The target is an SCP domain-containing protein from the killifish Nothobranchius, and the sequence used may represent only one of its domains. Its binding site consists of a β-strand and the surrounding loops and helices, engaged here by a 72-residue minibinder. All structures and binding outcomes below are computed predictions, and none comes from an experiment.

Target sequence: MTKLIMLGFEFLDTHNKYRSMHNAGPLRYNDGMCAKAQEWAEHLLQIQRLQHSGTDDGENVFYLTESSSAVKQPRFTVDSWYSEIKDYDFSSPRFQRGTGHFTQVVWKETTELGVGVASRNGMTFVVGQYRPAGNINNHGYFDKNVSRKGNISASFTGC

Starting binder sequence: MKKIEVTEKEAKELLKELKKEEFVSRFVLSGTKDEDDNEIMVSVHFEDGNILQIFLKDGSSIPPEFLEEEEE

Predicted starting complex, target first:
């Protein structure tokens, strides 16, 4: 119980840390979305295969094996998703292969988050669901919803 | 982060060999939704902190069973 609650706080907090770096408002959990995300994570664990659900919400999914050393912090999952920023070309805002986890994490119009986590025998499945859905590739959506990093000065130069 | 595009057979063989290597710390299979498709990819994390992303040339998802451990 407390372990699951603490994992849930870290998962949300890590999203909101990254979102603040990109001028996006914080997400909040939605209990119904968490119930659905958890049901899907348990399903993925049972079938031992990663696949998207049929949800209309946005969705990031994650599978890790050899997780006896890896599933230490929910932050690792979100950090892995966010790390795709390195390959996102902000001068050409659109869906770009291998960056969609990052863009969903920081998608400005998304306001609600659901998370499910299921583990067994060193296998861990994580499902994140996002409402309203991000990664809408219509003209103007990525430009509006995915901002560059850096609205918060990292310089302490007062200098 | 390095990205490669390979055929499904190449991905299967590469992942099979990488599972044997001590310098690989973990495999991450992940996916996100776009408007038209659900892409699944593999990120290979190395002990030195480097990451390799593996994609299929035809844009299809990598079968998750390519990452399964030998459990029996």
């Amino acid at each position: 119980m407390t372990k699951l609650i603490m994992l849930g706080f870290e998962f949300l907090d890590t999203h909101n840390k990254y979102r603040s770096m990109h001028n996006a408002g914080p997400l909040r959990y939605n209990d119904g979305m968490c119930a659905k995300a958890q049901e899907w994570a348990e399903h993925l664990l049972q079938i031992q295969r990663l696949q998207h659900s049929g949800t209309d919400d946005g969705e990031n999914v994650f599978y890790l094996t050899e997780s006896s050393s890896a599933v230490k912090q929910p932050r690792f999952t979100v950090d892995s998703w966010y790390s795709e920023i390195k390959d996102y070309d902000f001068s050409s805002p659109r869906f770009q292969r291998g960056t969609g986890h990052f863009t969903q994490v920081v998608w400005k119009e998304t306001t609600e988050l659901g998370v499910g986590v299921a583990s067994r025998n060193g296998m861990t499945f994580v499902v994140g669901q996002y409402r309203p859905a991000g990664n809408i590739n219509n003209h103007g959506y990525f430009d509006k919803n995915v901002s560059r990093k850096g609205n918060i000065s990292a310089s302490f130069t007062g200098c | 982060m390095k990205k490669i595009e390979v055929t499904e057979k190449e991905a299967k063989e590469l992942l099979k060999e990488l599972k044997k290597e001590e310098f690989v710390s973990r495999f991450v299979l992940s996916g996100t939704k776009d408007e038209d498709d659900n892409e699944i990819m593999v990120s290979v994390h190395f002990e030195d902190g480097n990451i390799l992303q593996i994609f299929l040339k035809d844009g299809s998802s990598i079968p998750p069973e390519f990452l399964e451990e030998e459990e029996e």

At the start, the binder's second strand pairs with the target strand through backbone hydrogen bonds from L29, G31 and K33 to target Y63, V61 and E59, respectively. Residues belong to the binder unless identified as the target's. Each step is compared with the parent sequence, the best design at that point, and its changes are carried forward only if predicted binding improves.

## Step 1: F27W, T32I, K33R, L67F

On the second strand, F27 grazes target L64, T32 hydrogen-bonds to target N60, G100 and N135, and K33 lies against target H52 and E59. Loop residue L67 rests on target Y63. Predicted binding is weaker with these changes. The variant cannot be placed reliably, but loss of the threonine hydroxyl from a polar site is a plausible contributor.

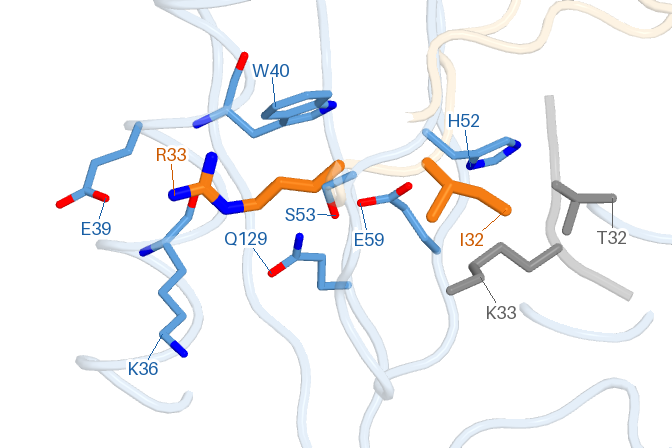
T32I and K33R overlaid on the parent pose, with old side chains gray, new ones orange and target residues, including H52, S53 and E59, blue. In every panel, a dashed line is a polar contact in that particular model; a bond that most other predictions lack is treated as absent in the text.

## Step 2: E5Y, D34E, E39D, M41V

E5 and E39, on the first and third strands, form salt bridges with target R97. D34 contacts target F95, and M41 lightly touches target E84, G98 and H101. The combination is predicted to impair binding. Its contacts are uncertain, although removing one carboxylate and shortening the reach of another may weaken the pairing with target R97.

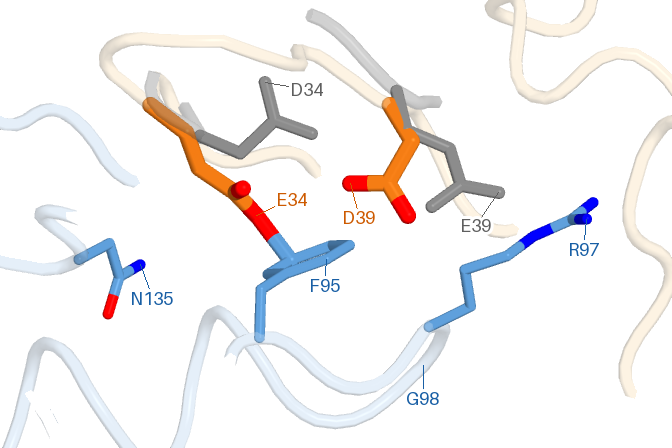
E39D and D34E with target F95, R97, G98 and N135.

## Step 3: F55W

F55, on the third strand, lies against target R97 and G98. With tryptophan in its place, computed binding goes down. No dependable model of the complex results; the larger indole may fit poorly against this target loop.

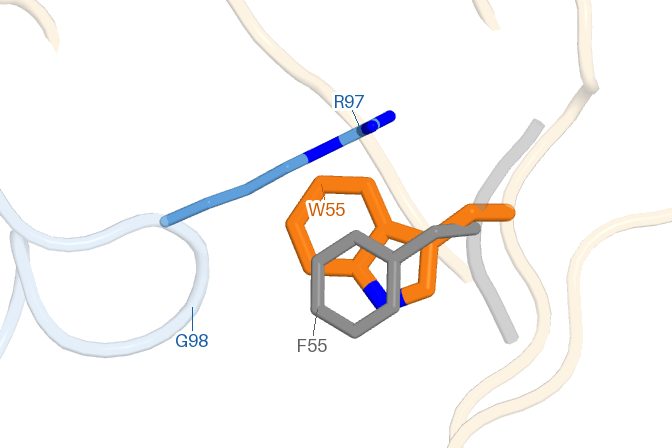
F55W beside target R97 and G98.

## Step 4: G31I

The backbone of G31 hydrogen-bonds to target V61 and H101 in the middle of the paired strand. Isoleucine here is predicted to be deleterious. The new arrangement is unresolved, but a branched side chain where glycine has only hydrogen could hold the strands apart.

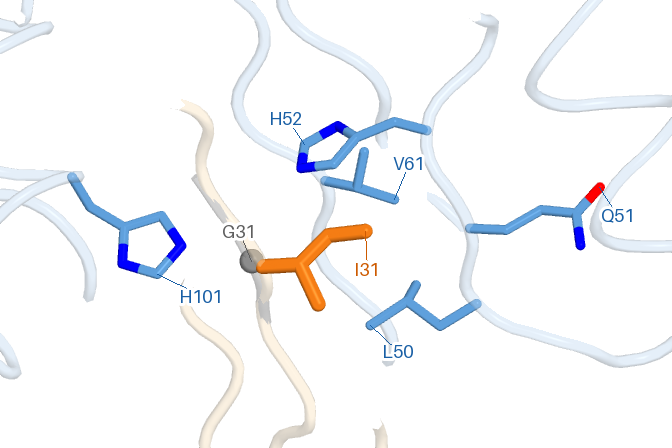
G31I among target L50, H52, V61 and H101.

## Step 5: F27Q

F27 sits on the second strand and makes only marginal contact with target L64. The glutamine variant is expected to be a weaker binder. Its position is uncertain, and so faint an original contact does not explain the result. The ring might instead support the binder's own fold.

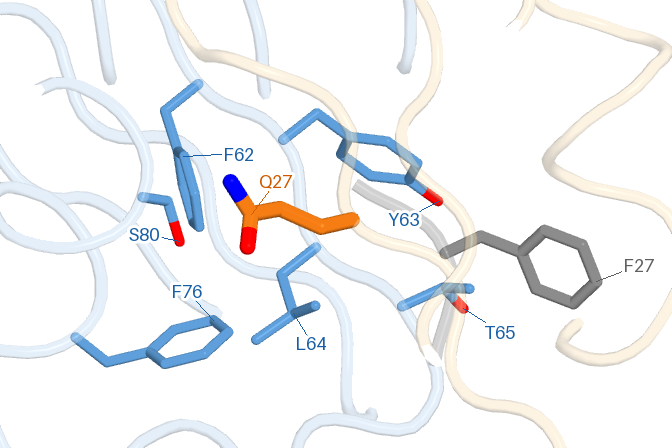
F27Q overlaid on the parent pose, with target F62, L64 and F76.

## Step 6: R26P, K33E, E35G, E69D

Strand residue R26 contacts target F76, and K33 contacts target H52 and E59. In the loops, E35 touches target I136, while E69 has no lasting partner. Together the changes weaken predicted binding and leave the interface undefined. Proline may distort the strand, and glutamate at position 33 may be repelled by target E59.

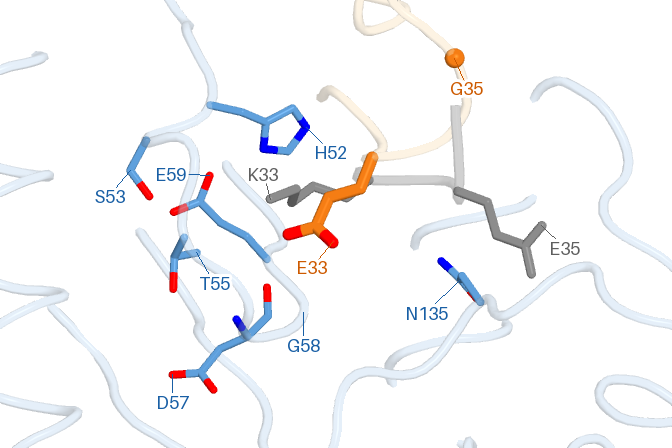
K33E and E35G with target H52, D57, E59 and N135.

## Step 7: L29I, S30L, E35I, E39D

L29 lies against target L50 and Y63, and its strand neighbor S30 against target H101. E35 contacts target I136, and E39 pairs with target R97. Computed binding goes down, with no trustworthy placement of the binder. Crowding at position 30 and the shorter acid at position 39 are possible causes that this step cannot separate.

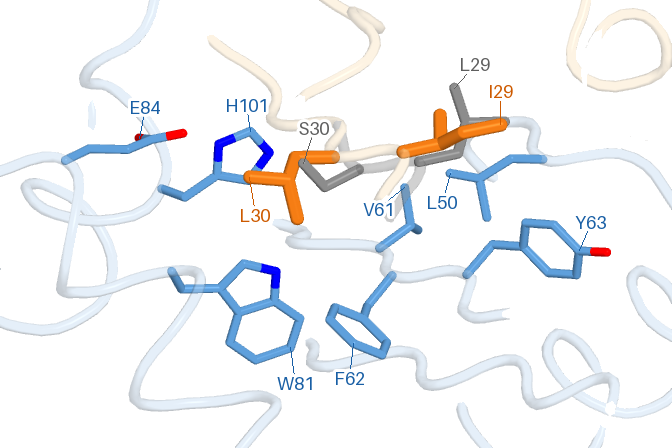
S30L and L29I with target L50, F62, Y63 and H101.

## Step 8: K9E, F27I, S30I, T32N

K9, in the first helix, has no consistent target contact. F27 brushes target L64, S30 meets target H101, and T32 hydrogen-bonds to target N60, G100 and N135. The set is predicted to be deleterious. Although the new contacts cannot be assigned, larger side chains at positions 30 and 32 may disturb the fit around target H101.

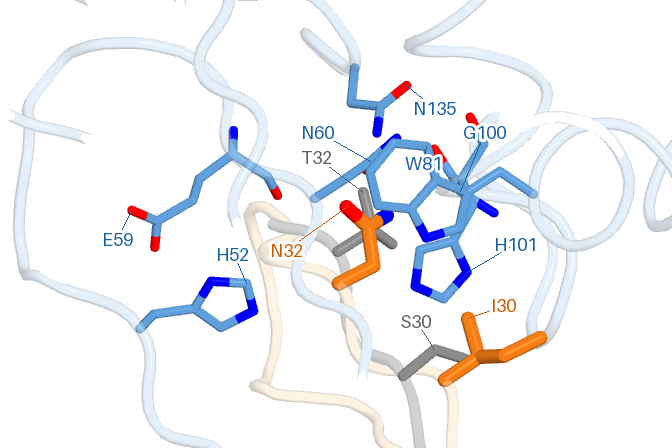
T32N and S30I with target N60, G100, H101 and N135.

## Step 9: K3R, V28Y, L29K, E35T

K3, on the first strand, forms a salt bridge with target D87. V28 contacts target F62 and F76, L29 contacts target L50 and Y63, and E35 touches target I136. Predicted binding is weaker, and the binding mode is unclear. A bulky tyrosine and a charged lysine may both be ill suited to these close hydrophobic contacts.

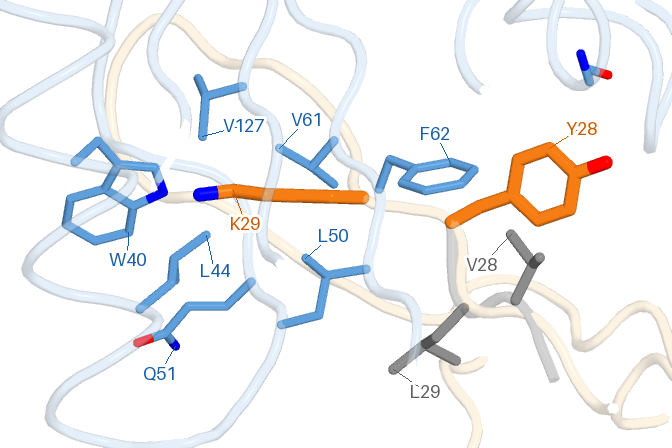
L29K and V28Y overlaid on the parent pose, with target L50, V61 and F62.

## Step 10: K33Y

K33, near the end of the paired strand, runs along target H52 and E59 and hydrogen-bonds to the backbone of target T55. Tyrosine is predicted to impair binding. No reliable geometry emerges, but a rigid, neutral ring probably cannot replace a flexible, positively charged chain beside acidic residues and backbone carbonyls.

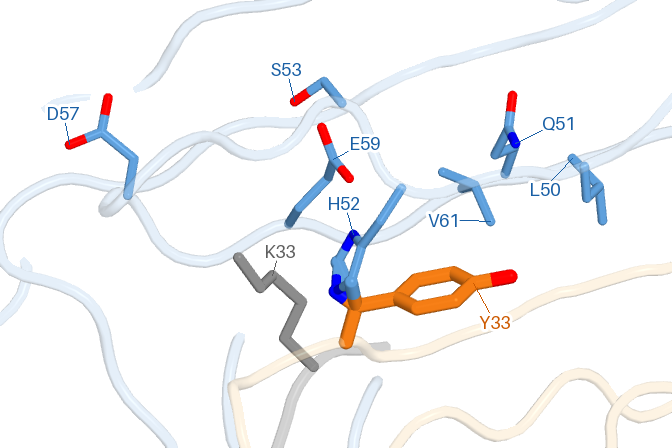
K33Y with target H52, S53, D57 and E59.

## Step 11: R26K, L29I, D34Y, I40F

Along the second strand, R26 touches target F76, L29 touches target L50 and Y63, and D34 touches target F95. I40, on the third strand, meets target L50. Predicted binding is much stronger, and this variant becomes the parent sequence.

K26 and I29 preserve the earlier contacts, while Y34 additionally reaches target N137 and F40 target H52. New hydrogen bonds join K33 to the backbone of target D57, and the E35 backbone to that of target N135. The aromatic rings may cover the target loops more fully, although no single change can be credited.

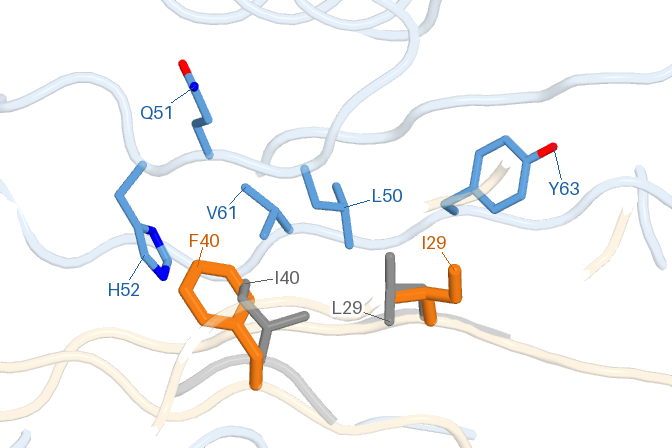
L29I and I40F with target L50, H52 and Y63.

## Step 12: M1H, K26H, F40D, P64D

The terminal M1 contacts target E84 and D87, K26 contacts target F76, and F40 covers target L50 and H52. Loop residue P64 rests against target Q48, R49 and Y63. Computed binding goes down sharply, and the complex is poorly defined. Placing aspartates where phenylalanine and proline supply nonpolar surface probably contributes.

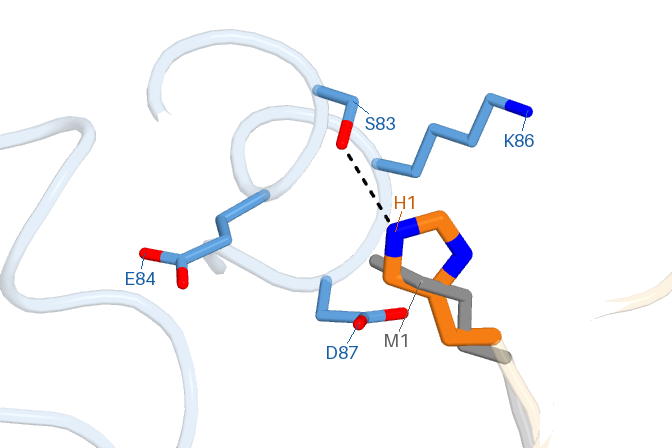
M1H with target S83, E84, K86 and D87.

## Step 13: L67V

L67, in the C-terminal loop, only grazes target Y63 in the parent sequence. Shortening it to valine is predicted to be beneficial, and the change is carried forward. V67 lightly touches target Y63 and T65, and E68 gains a hydrogen bond to target Y63. K3 loses its packing against target D87 but keeps the salt bridge. The smaller side chain may help indirectly, by letting the tail settle with E68 in reach of its partner.

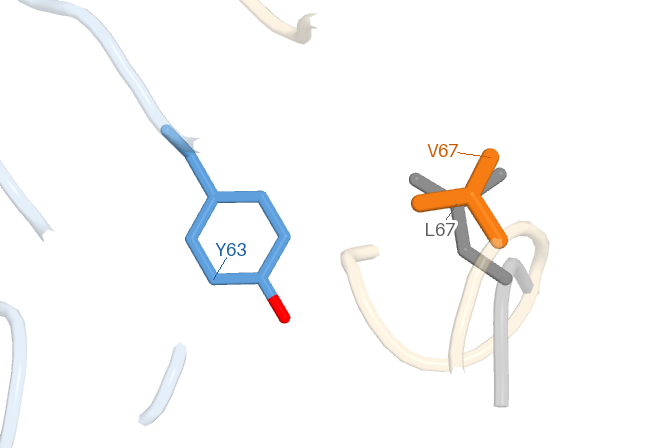
L67V beside target Y63.

## Step 14: E69H

E69, in the acidic tail, makes a glancing contact with target E66. The histidine variant is expected to be a much weaker binder. H69 instead brushes target N121 and M123. This may reflect a shifted tail, but such faint contacts do not account for the size of the effect.

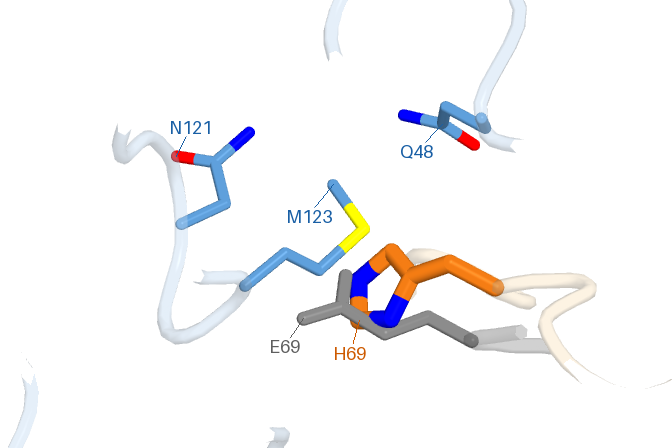
E69H with target Q48, N121 and M123, the parent binder overlaid on the new pose.

## Step 15: K3Q, K26Y, I29D, S30W

K3 pairs with target D87. On the second strand, K26 contacts target L64 and F76, I29 contacts target L50 and Y63, and S30 skims target L50, V61, F62 and H101. These changes are predicted to impair binding severely. No credible pose is obtained; aspartate may bury a charge against hydrophobic surface, and tryptophan may overfill the space at position 30.

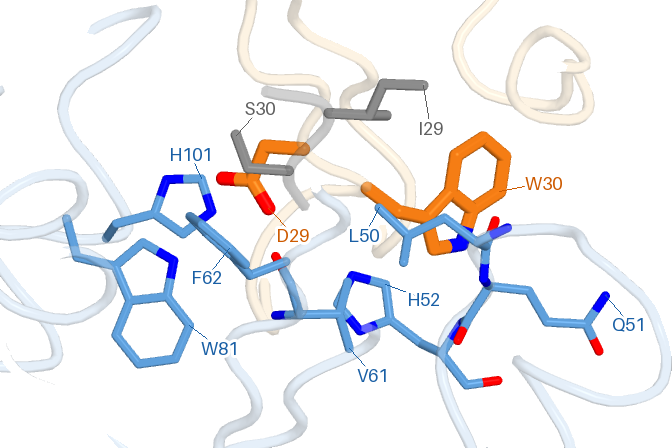
I29D and S30W overlaid on the parent pose, with target L50, V61, F62 and H101.

## Step 16: V28A

V28, on the second strand, sits against the rings of target F62 and F76. Predicted binding is much weaker with alanine. A28 retains target F62 but no longer reaches target F76, and added packing of K3 with target D87 and V67 with target Y63 does not compensate. The valine methyl groups likely fill space in this aromatic patch.

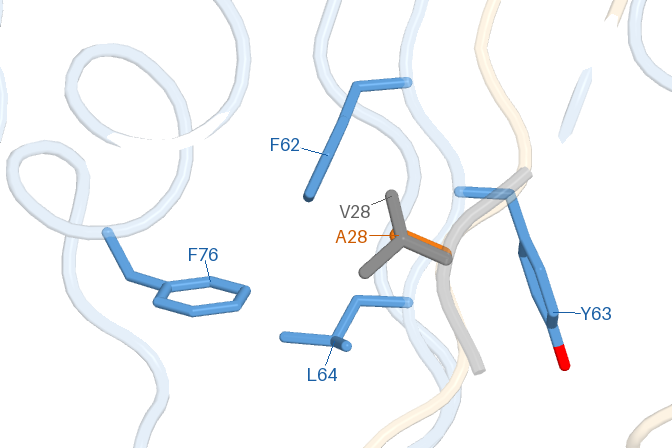
V28A with target F62, Y63, L64 and F76.

## Step 17: E39W

In the parent sequence, third-strand E39 lies against target F95 and R97 and hydrogen-bonds to the backbone of target G98. Tryptophan is predicted to be strongly deleterious. W39 keeps the packing partners but lacks the hydrogen bond. Elsewhere, M1 loses target E84 and D87, while S30 gains packing with target F62. Bulk appears to be a poor substitute for a carboxylate that accepts a hydrogen bond beside a positive charge.

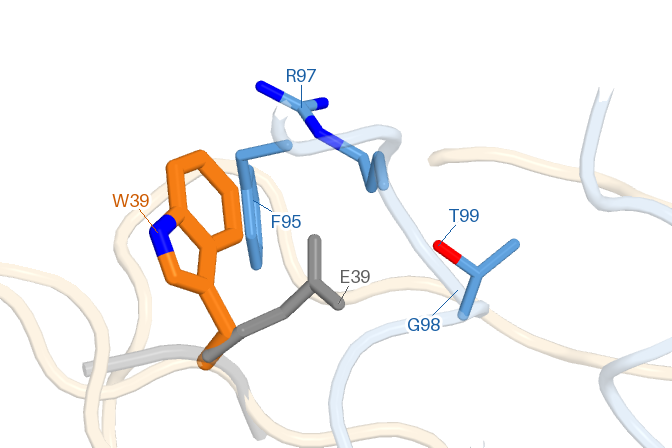
E39W with target F95, R97, G98 and T99.

## Step 18: F40L

F40 extends from the third strand across target L50, Q51 and H52. Computed binding goes down steeply with leucine. L40 still meets target Q51 and H52 but loses target L50, whose backbone also loses a hydrogen bond with S61. K33 exchanges its bonds to the backbone of target T55 and D57 for bonding to target S53, and T32 gains a bond to target N135. The broad ring probably steadies this target loop in a way the smaller aliphatic chain cannot.

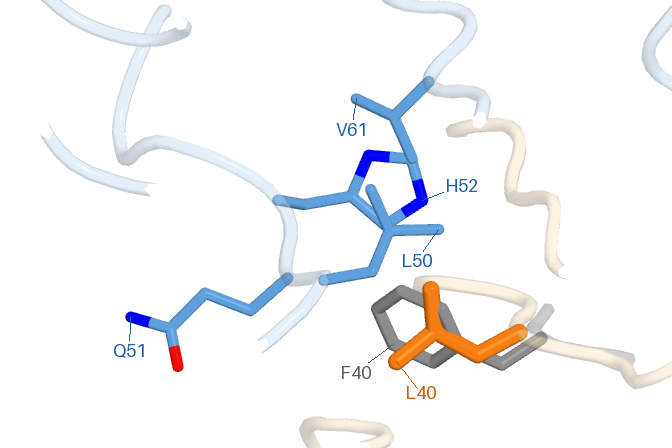
F40L with target L50, Q51, H52 and V61.

## Step 19: K3R, I29R, G31A, M41P

K3 forms a salt bridge with target D87, while I29 and G31 pair with the backbone of target Y63 and V61. M41, on the third strand, has slight contact with target E84, G98 and H101. The variant is expected to be a far weaker binder, and its contacts cannot be established. Charge at position 29, an added methyl at 31 and proline within a strand could each be responsible.

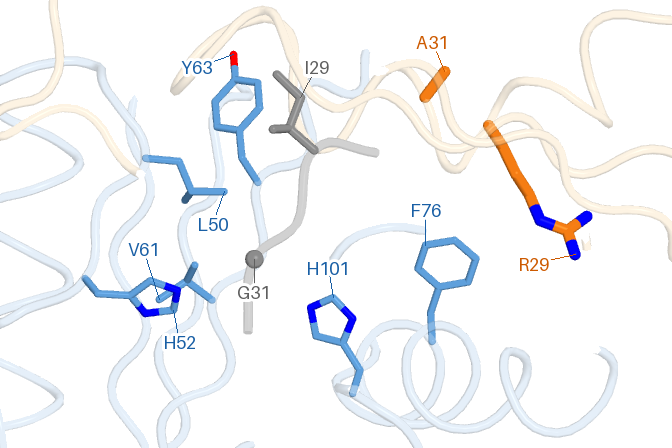
I29R and G31A overlaid on the parent pose, with target L50, V61, Y63 and H101.

## The resulting design and the target's preferences

The best design is that of step 13, carrying R26K, L29I, D34Y, I40F and L67V. Its predicted binding is much stronger than that of the starting sequence, and its interface is modelled with confidence.

Final binder sequence: MKKIEVTEKEAKELLKELKKEEFVSKFVISGTKYEDDNEFMVSVHFEDGNILQIFLKDGSSIPPEFVEEEEE

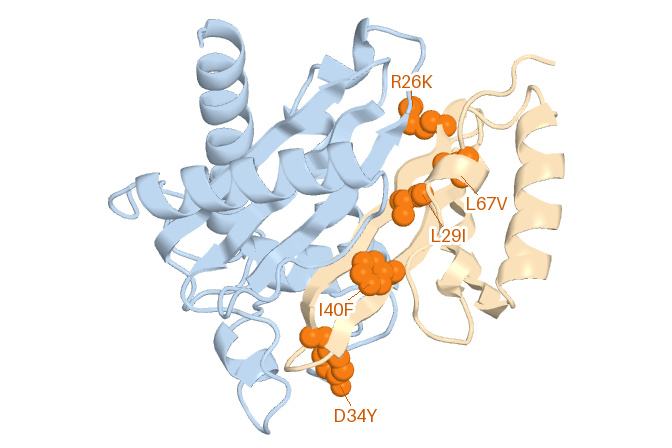
The final complex, with the target pale blue, the binder pale orange and side chains that differ from the start shown as orange spheres.

The predictions favor a binder strand paired with target E59, V61 and Y63. Along it, they favor valine at 28 against target F62 and F76, an aliphatic residue at 29 against target L50 and Y63, and glycine at 31. A small residue at 30, threonine at 32 near target N60 and G100, and lysine at 33 beside target E59 complete the pattern. The preferences at 29, 30 and 32 rest only on combined changes and are less certain.

Around this strand, the models favor phenylalanine at 40 across target L50 to H52, and glutamate at 39 with phenylalanine at 55 against target R97 and G98. Salt bridges from K3 to target D87 and from E5 to target R97 persist, and Y34 contacts target F95, although their individual contributions are untested. F27, V67 and E69 are also preferred over the alternatives tried singly, despite their light contacts.

The predictions disfavor added bulk at 31 and 55, smaller side chains at 28 and 40, and aromatic replacements for the charged residues at 33 and 39. More tentatively, they argue against charge at 29 or 40 and proline within the strands.